A lysine on one helix of bacterial holo-[acyl-carrier-protein] synthase stood out at this binding site, because three acidic side chains of the starting nanobody converged on it. Nearby, the nanobody's third complementarity-determining region (CDR3) ran along a target strand and reached across to another helix. All structures and effects described here were predicted by computation and assessed at the binding interface, and none was measured.

Target sequence: MVLGVGLDLVELERIKKIYQRYGNRFAQKILGTKELAHFQEKKNKIEFLASRFAVKEATVKALGTGFTQGINFKDIETLNTPQGKPYLSLSGEAKIWFQKLGAKHSWLSLTHNTLVAGAVVILEG

Starting nanobody sequence: EVQLVESGGGLVQAGGSLRLSCAASGFTSGIFETDWYRQAPGKQRVVVASIINDGNTKYSNSVKGRFTISRDNAKNTVYLQMNSLKPEDTAVYYCAAEVWFDPGIALEYWGQGTQVTVSS

Residues are numbered sequentially along each chain, without an antibody numbering scheme. Each mutant carried one substitution in the binder and was compared with the template, the best design up to that point.

## Tyr109 to Ser

Binder Tyr109, at the end of CDR3, formed a hydrogen bond with target Gln99. Changing it to Ser lowered predicted affinity. The mutant could not be placed reliably on the target, so its contacts were unknown, but the serine hydroxyl may have been unable to reach as far as the tyrosine's.

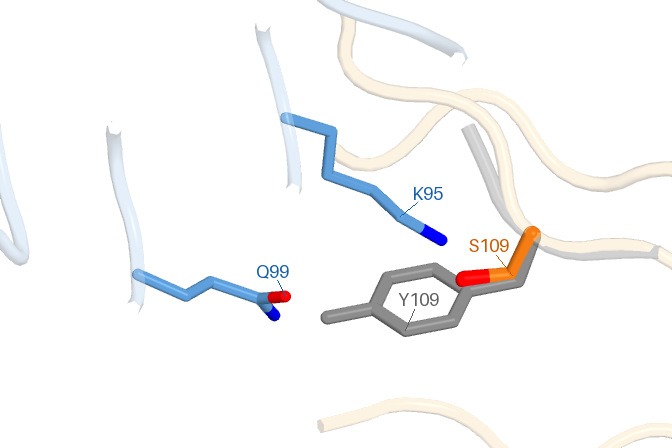
Tyr109 to Ser, overlaid on the template's pose near target Lys95 and Gln99, with the old side chain gray, the new one orange and target residues blue. Each close-up shows one of several predicted models, with close polar atoms joined by dashes; the text counts only contacts that most of the models share.

## Asp102 to Ile

In CDR3, Asp102 was linked to target His105 by a backbone hydrogen bond. With Ile in its place, predicted affinity was lower. No dependable binding arrangement emerged, and a branched, nonpolar side chain may have been a poor match for this polar spot.

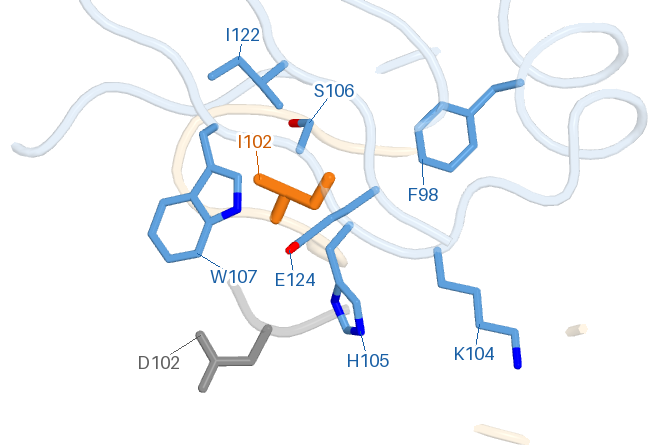
Asp102 to Ile, overlaid on the template's pose, with target residues including Lys104, His105 and Ser106.

## Asp54 to Trp

This mutant changed Asp54, a CDR2 residue that only grazed target Pro82, to Trp. Predicted affinity fell, and the starting design remained the template. The mutant's position on the target was uncertain, although one possibility was that the large indole ring did not fit at this margin of the interface.

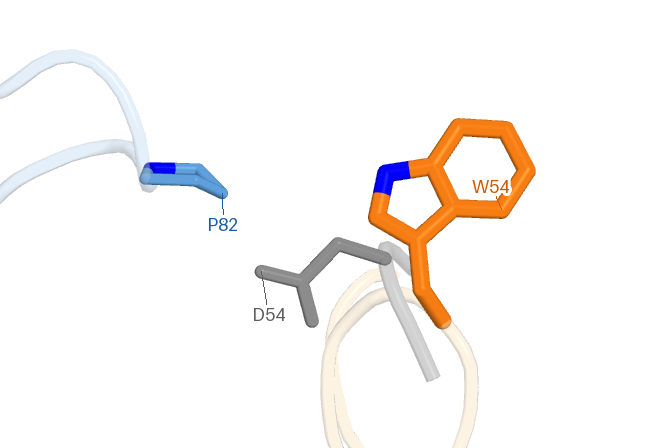
Asp54 to Trp beside target Pro82.

## Glu108 to Leu

Glu108 in CDR3 was replaced with Leu. The glutamate had paired backbone to backbone with target Leu90, rested against target Ser91 and made a backbone hydrogen bond to target Lys95. Predicted affinity was much higher, and this mutant became the template.

Leucine kept all three interactions, while the binder's framework residue Tyr37 gained a contact with target Thr33. Since the local contacts were unchanged, the benefit may have come from side-chain chemistry. A carboxylate pays a penalty when partly shielded from water, whereas leucine is readily buried.

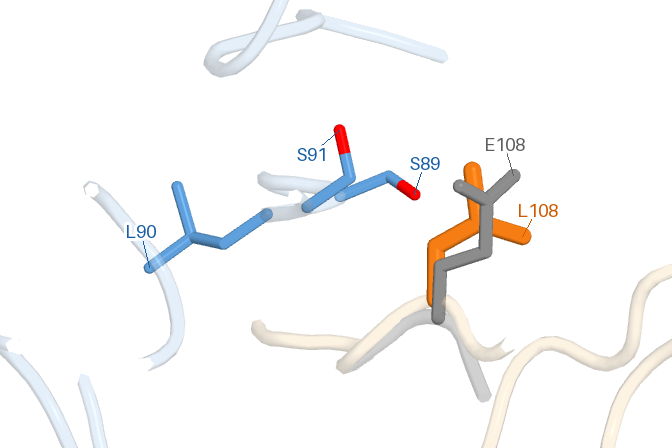
Glu108 to Leu alongside target Ser89, Leu90 and Ser91.

## Leu108 to Tyr

The new Leu108, which lay against target Ser91 and bonded through its backbone to target Leu90 and Lys95, was changed to Tyr. The result was a large drop in predicted affinity. No reliable complex was obtained. Tyrosine is also uncharged, so removing the charge was apparently insufficient, and its long, rigid ring may have disturbed the strand pairing.

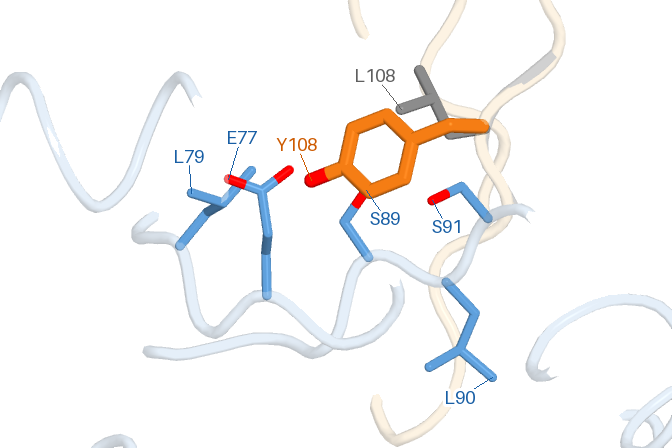
Leu108 to Tyr, overlaid on the template's pose near target Glu77, Leu79, Ser89, Leu90 and Ser91.

## Asp102 to Ser

Binder Asp102, with its backbone hydrogen bond to target His105, was this time changed to Ser. Predicted affinity rose sharply, and Ser102 joined Leu108 in the template.

The serine formed a hydrogen bond to the backbone of target Lys104, and the neighboring binder Phe101 settled against target Phe98, Ala103 and Lys104. Some contacts disappeared: binder Phe32 with target Thr81, binder Pro103 with target His105, and the hydrogen bond from binder Glu98 to target Tyr87. Taken with the Ile mutant, this suggested that a small, neutral, polar residue let the loop sit more favorably than a charged or bulkier nonpolar one.

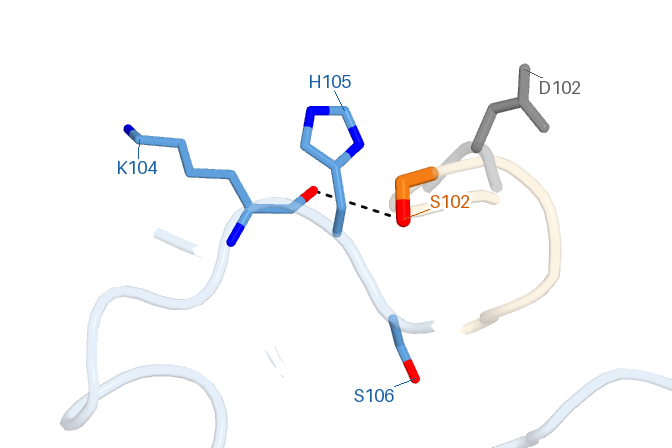
Asp102 to Ser beside target Lys104, His105 and Ser106.

## Leu107 to Val

CDR3 residue Leu107 nestled between a strand and a helix of the target, touching Leu90, Lys95, Phe98 and Gln99. Substituting Val gave a much lower predicted affinity. Of those partners, only Lys95 remained in contact. Valine is hydrophobic too, but it is one carbon shorter and probably could not fill the recess.

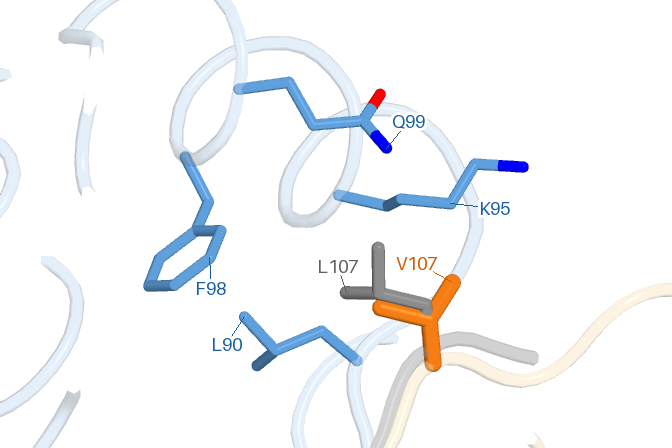
Leu107 to Val among target Leu90, Lys95, Phe98 and Gln99.

## Pro103 to Gly

Pro103 in CDR3, which by now only brushed target Ser106, was changed to Gly. This mutant had lower predicted affinity than the template. Glycine made glancing contact with target Ser106 and Trp107. Elsewhere, binder Ile52 met target Pro82, and binder Gln44 parted from target Gln28. Proline restricts the backbone and glycine frees it, so the loss may have reflected a less well organized loop.

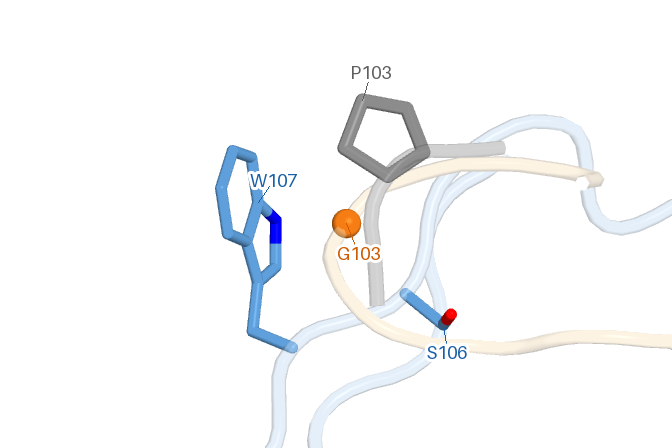
Pro103 to Gly near target Ser106 and Trp107.

## Phe101 to Val

Phe101 in CDR3 lay against target Phe98, Ala103 and Lys104. When it was changed to Val, predicted affinity was higher, and the substitution was carried forward with Ser102 and Leu108.

Valine still touched target Phe98 and Lys104 but no longer reached Ala103, and binder Ile52 gained a contact with target Pro82. The contacts alone did not clearly explain the gain. A compact hydrophobic group may have covered this patch with less strain on the loop.

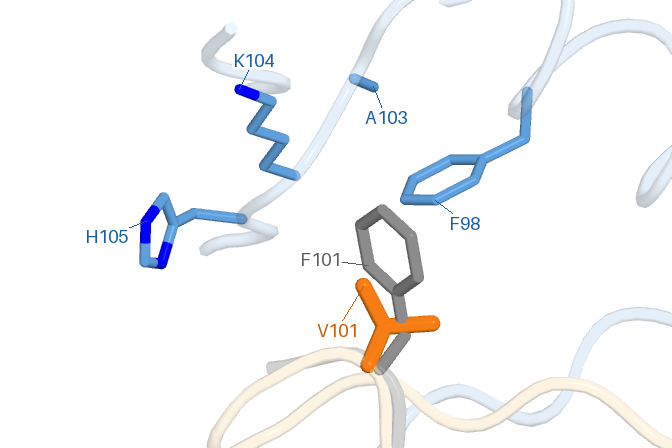
Phe101 to Val beside target Phe98, Ala103, Lys104 and His105.

## Leu107 to Tyr

Binder Leu107, still seated among target Leu90, Lys95, Phe98 and Gln99, was replaced with Tyr. Predicted affinity went down.

Tyrosine kept the three helix partners but lost target Leu90. Binder Val101 came away from target Phe98 and Lys104, as did binder Ile105 from target Leu88, suggesting that the ring displaced the loop. A new salt bridge from binder Glu1 to target Lys95 did not compensate, nor did contacts of binder Arg45 and Leu108 with target Thr33 and Lys34, respectively.

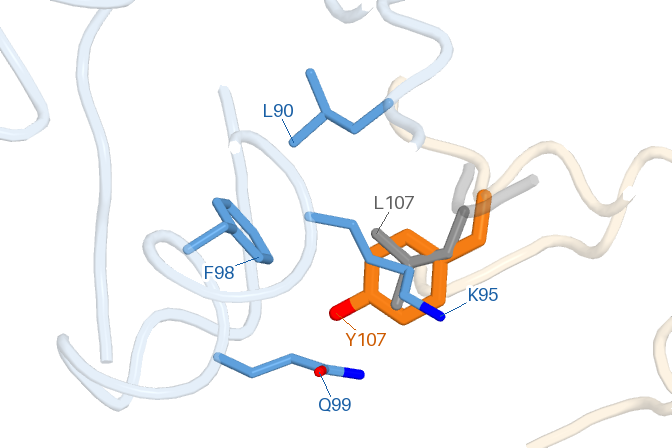
Leu107 to Tyr among target Leu90, Lys95, Phe98 and Gln99.

## Leu107 to Val alongside Val101

Leu107 to Val was tried again in the template that now carried Val101, where the leucine had the same four target partners. Predicted affinity was far lower here as well. Val107 touched only target Lys95, binder Val101 lost target Lys104, and binder Leu108 lost its backbone hydrogen bond to target Lys95. The agreement between the two backgrounds supported the idea that this position needed leucine's reach.

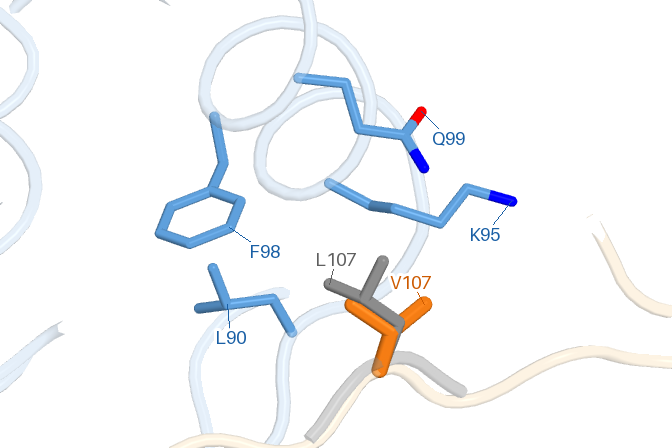
Leu107 to Val in the Val101 template, with target Leu90, Lys95, Phe98 and Gln99.

## Trp100 to Ile

Trp100 in CDR3 leaned on target Thr81 and Tyr87. Its replacement with Ile lowered predicted affinity greatly. Isoleucine found no consistent partner on the target, and binder Val101 lost its contacts with target Phe98 and Lys104. The broad indole probably spanned a surface that a smaller aliphatic group could not, and it may also have steadied its neighbor.

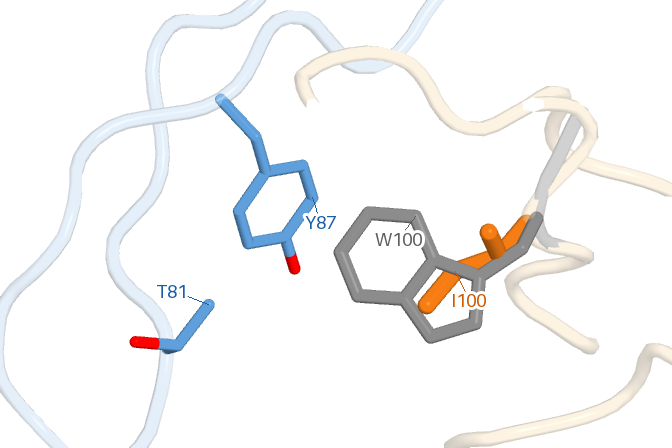
Trp100 to Ile beside target Thr81 and Tyr87.

## Ala106 to Met

This mutant changed CDR3 residue Ala106 to Met. The alanine had touched target Tyr87 while its backbone paired with those of target Leu88 and Leu90. A steep fall in predicted affinity followed. The modelled complex was too uncertain to interpret, but closely paired backbones may have left room for little more than a methyl group here.

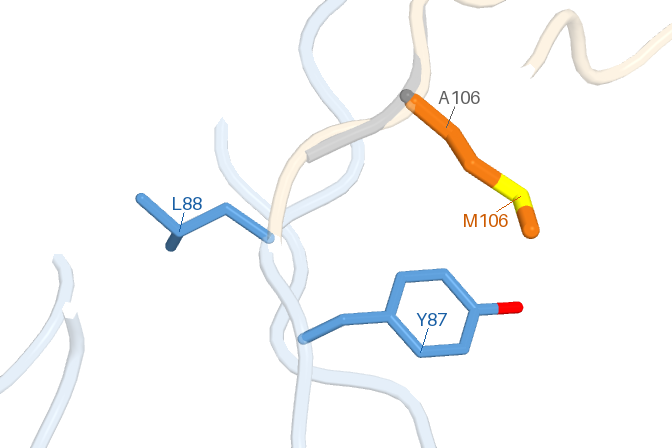
Ala106 to Met, overlaid on the template's pose beside target Tyr87 and Leu88.

## Leu107 to Trp

Binder Leu107 was changed to Trp in the recess formed by target Leu90, Lys95, Phe98 and Gln99. Predicted affinity was much lower than the template's.

Tryptophan touched all four residues. The binder even gained a salt bridge from Glu1 and a hydrogen bond from Tyr109, both to target Lys95, plus a backbone hydrogen bond from Gly104 to target Ser106. However, binder Ile52 lost target Pro82, and binder Val101 lost target Phe98 and Lys104. As with tyrosine, an oversized ring may have made its own contacts at the expense of the surrounding fit.

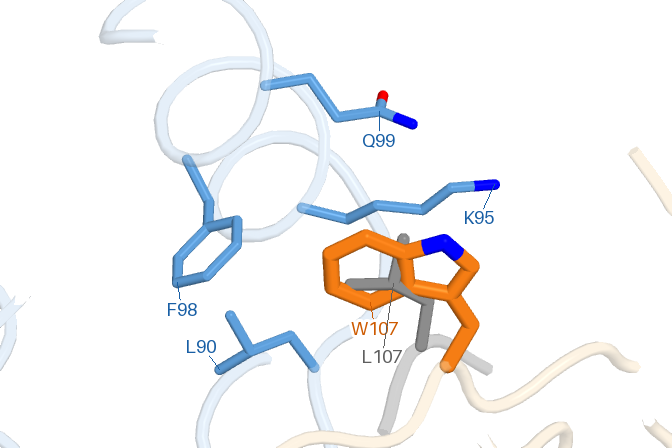
Leu107 to Trp among target Leu90, Lys95, Phe98 and Gln99.

## Pro103 to Leu

Binder Pro103, in marginal contact with target Ser106, was replaced with Leu. The substitution reduced predicted affinity. Leucine skimmed the same residue, so the contacts offered no explanation. Because both Gly and Leu fell short, proline's likely contribution was to the shape of the loop.

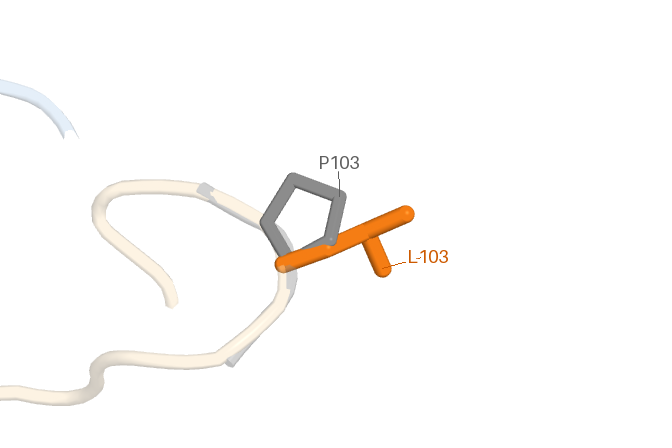
Pro103 to Leu, with no target residue near enough to be drawn.

## Glu98 to Asp

At the base of CDR3, Glu98 formed a salt bridge with target Lys34, the lysine ringed by acidic groups, and a hydrogen bond with target Ser89. Shortening it to Asp gave lower predicted affinity.

Both interactions survived. Binder Trp100 lost target Thr81, while binder Phe32 picked up target Thr81 and Pro82. Holding the same partners with a shorter side chain may have pulled the loop into a less favorable position.

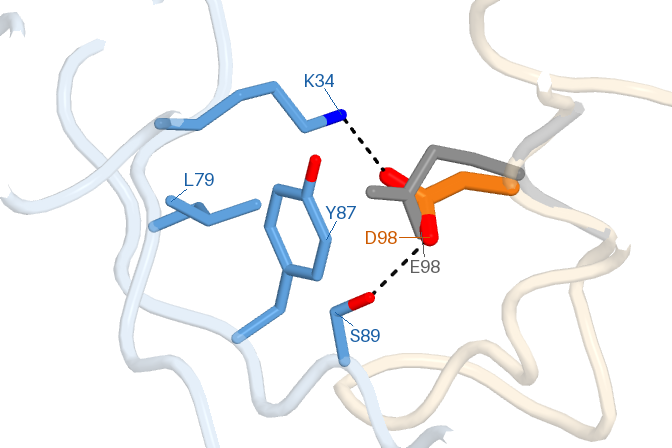
Glu98 to Asp with target Lys34, Leu79, Tyr87 and Ser89.

## Glu33 to Gln

Glu33 in CDR1, another salt-bridge partner of target Lys34, was changed to Gln. Predicted affinity declined. The salt bridge was gone, leaving only faint contact with the lysine. Glutamine is about the same size as glutamate, which pointed to the missing charge as the cause.

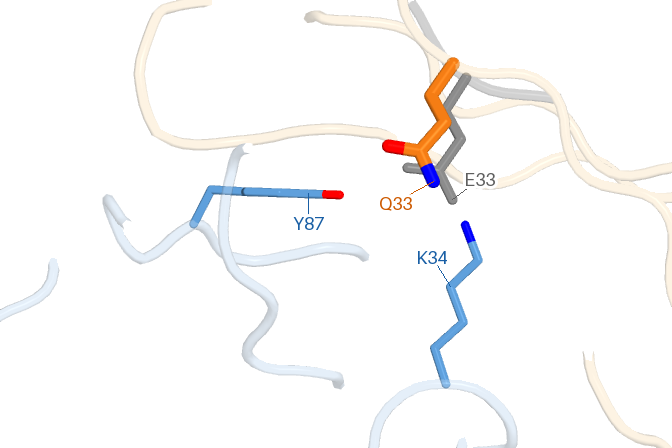
Glu33 to Gln near target Lys34 and Tyr87.

## Val101 to Ile

Binder Val101, which touched target Phe98 and Lys104, was lengthened to Ile. The mutant's predicted affinity was lower, so Val stayed. Isoleucine retained only the contact with Lys104. Since Phe had also ranked below Val, extra bulk here seemed to hinder the seating of the loop.

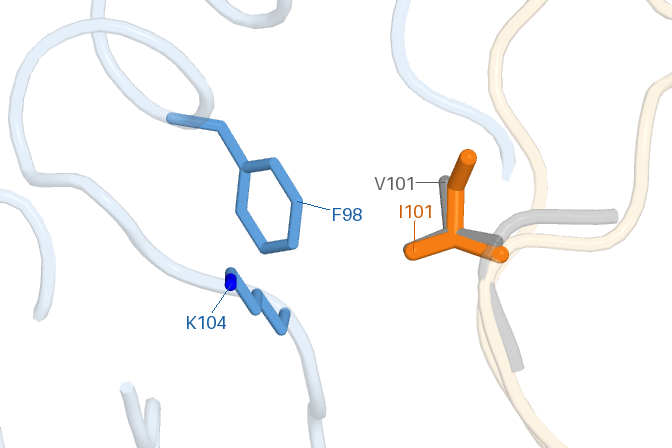
Val101 to Ile beside target Phe98 and Lys104.

## The resulting design and the target's preferences

The best design of the series combined Phe101 to Val, Asp102 to Ser and Glu108 to Leu. Its predicted affinity was much higher than that of the starting nanobody, and its interface was modelled with confidence.

Final nanobody sequence: EVQLVESGGGLVQAGGSLRLSCAASGFTSGIFETDWYRQAPGKQRVVVASIINDGNTKYSNSVKGRFTISRDNAKNTVYLQMNSLKPEDTAVYYCAAEVWVSPGIALLYWGQGTQVTVSS

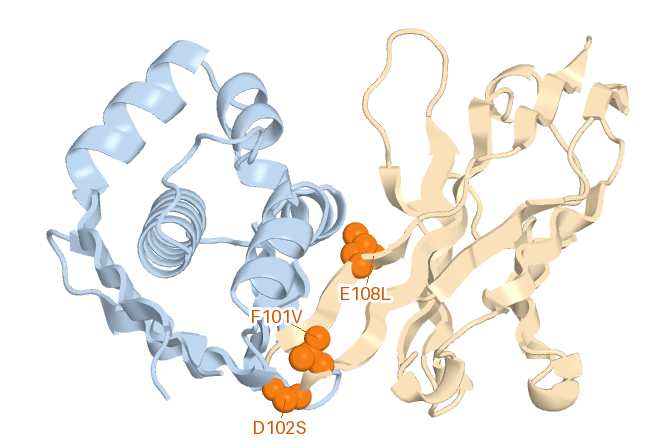
The whole final complex, with the target pale blue, the binder pale orange and the side chains of binder Val101, Ser102 and Leu108 as orange spheres.

The predictions favored a CDR3 that paired its backbone with target Leu88 and Leu90 through binder Gly104, Ala106 and Leu108, with binder Ile105 lying against target Leu88, Leu90 and Phe98. Around this core, they favored hydrophobic binder side chains of closely matched size: a broad Trp at 100, a compact Val at 101, a small Ala at 106, and Leu at both 107 and 108. Within the same loop, a small polar Ser suited 102 and a rigid Pro suited 103, while Tyr was preferred to Ser at 109. Target Lys34 was best served by keeping the binder's acidic cluster of Glu33, Asp35 and Glu98.

The changes to avoid, according to these predictions, were neutralizing binder Glu33, shortening Glu98, shrinking Trp100 or Leu107, adding bulk at 101, 102 or 106, and placing large aromatic rings at 54, 107 or 108.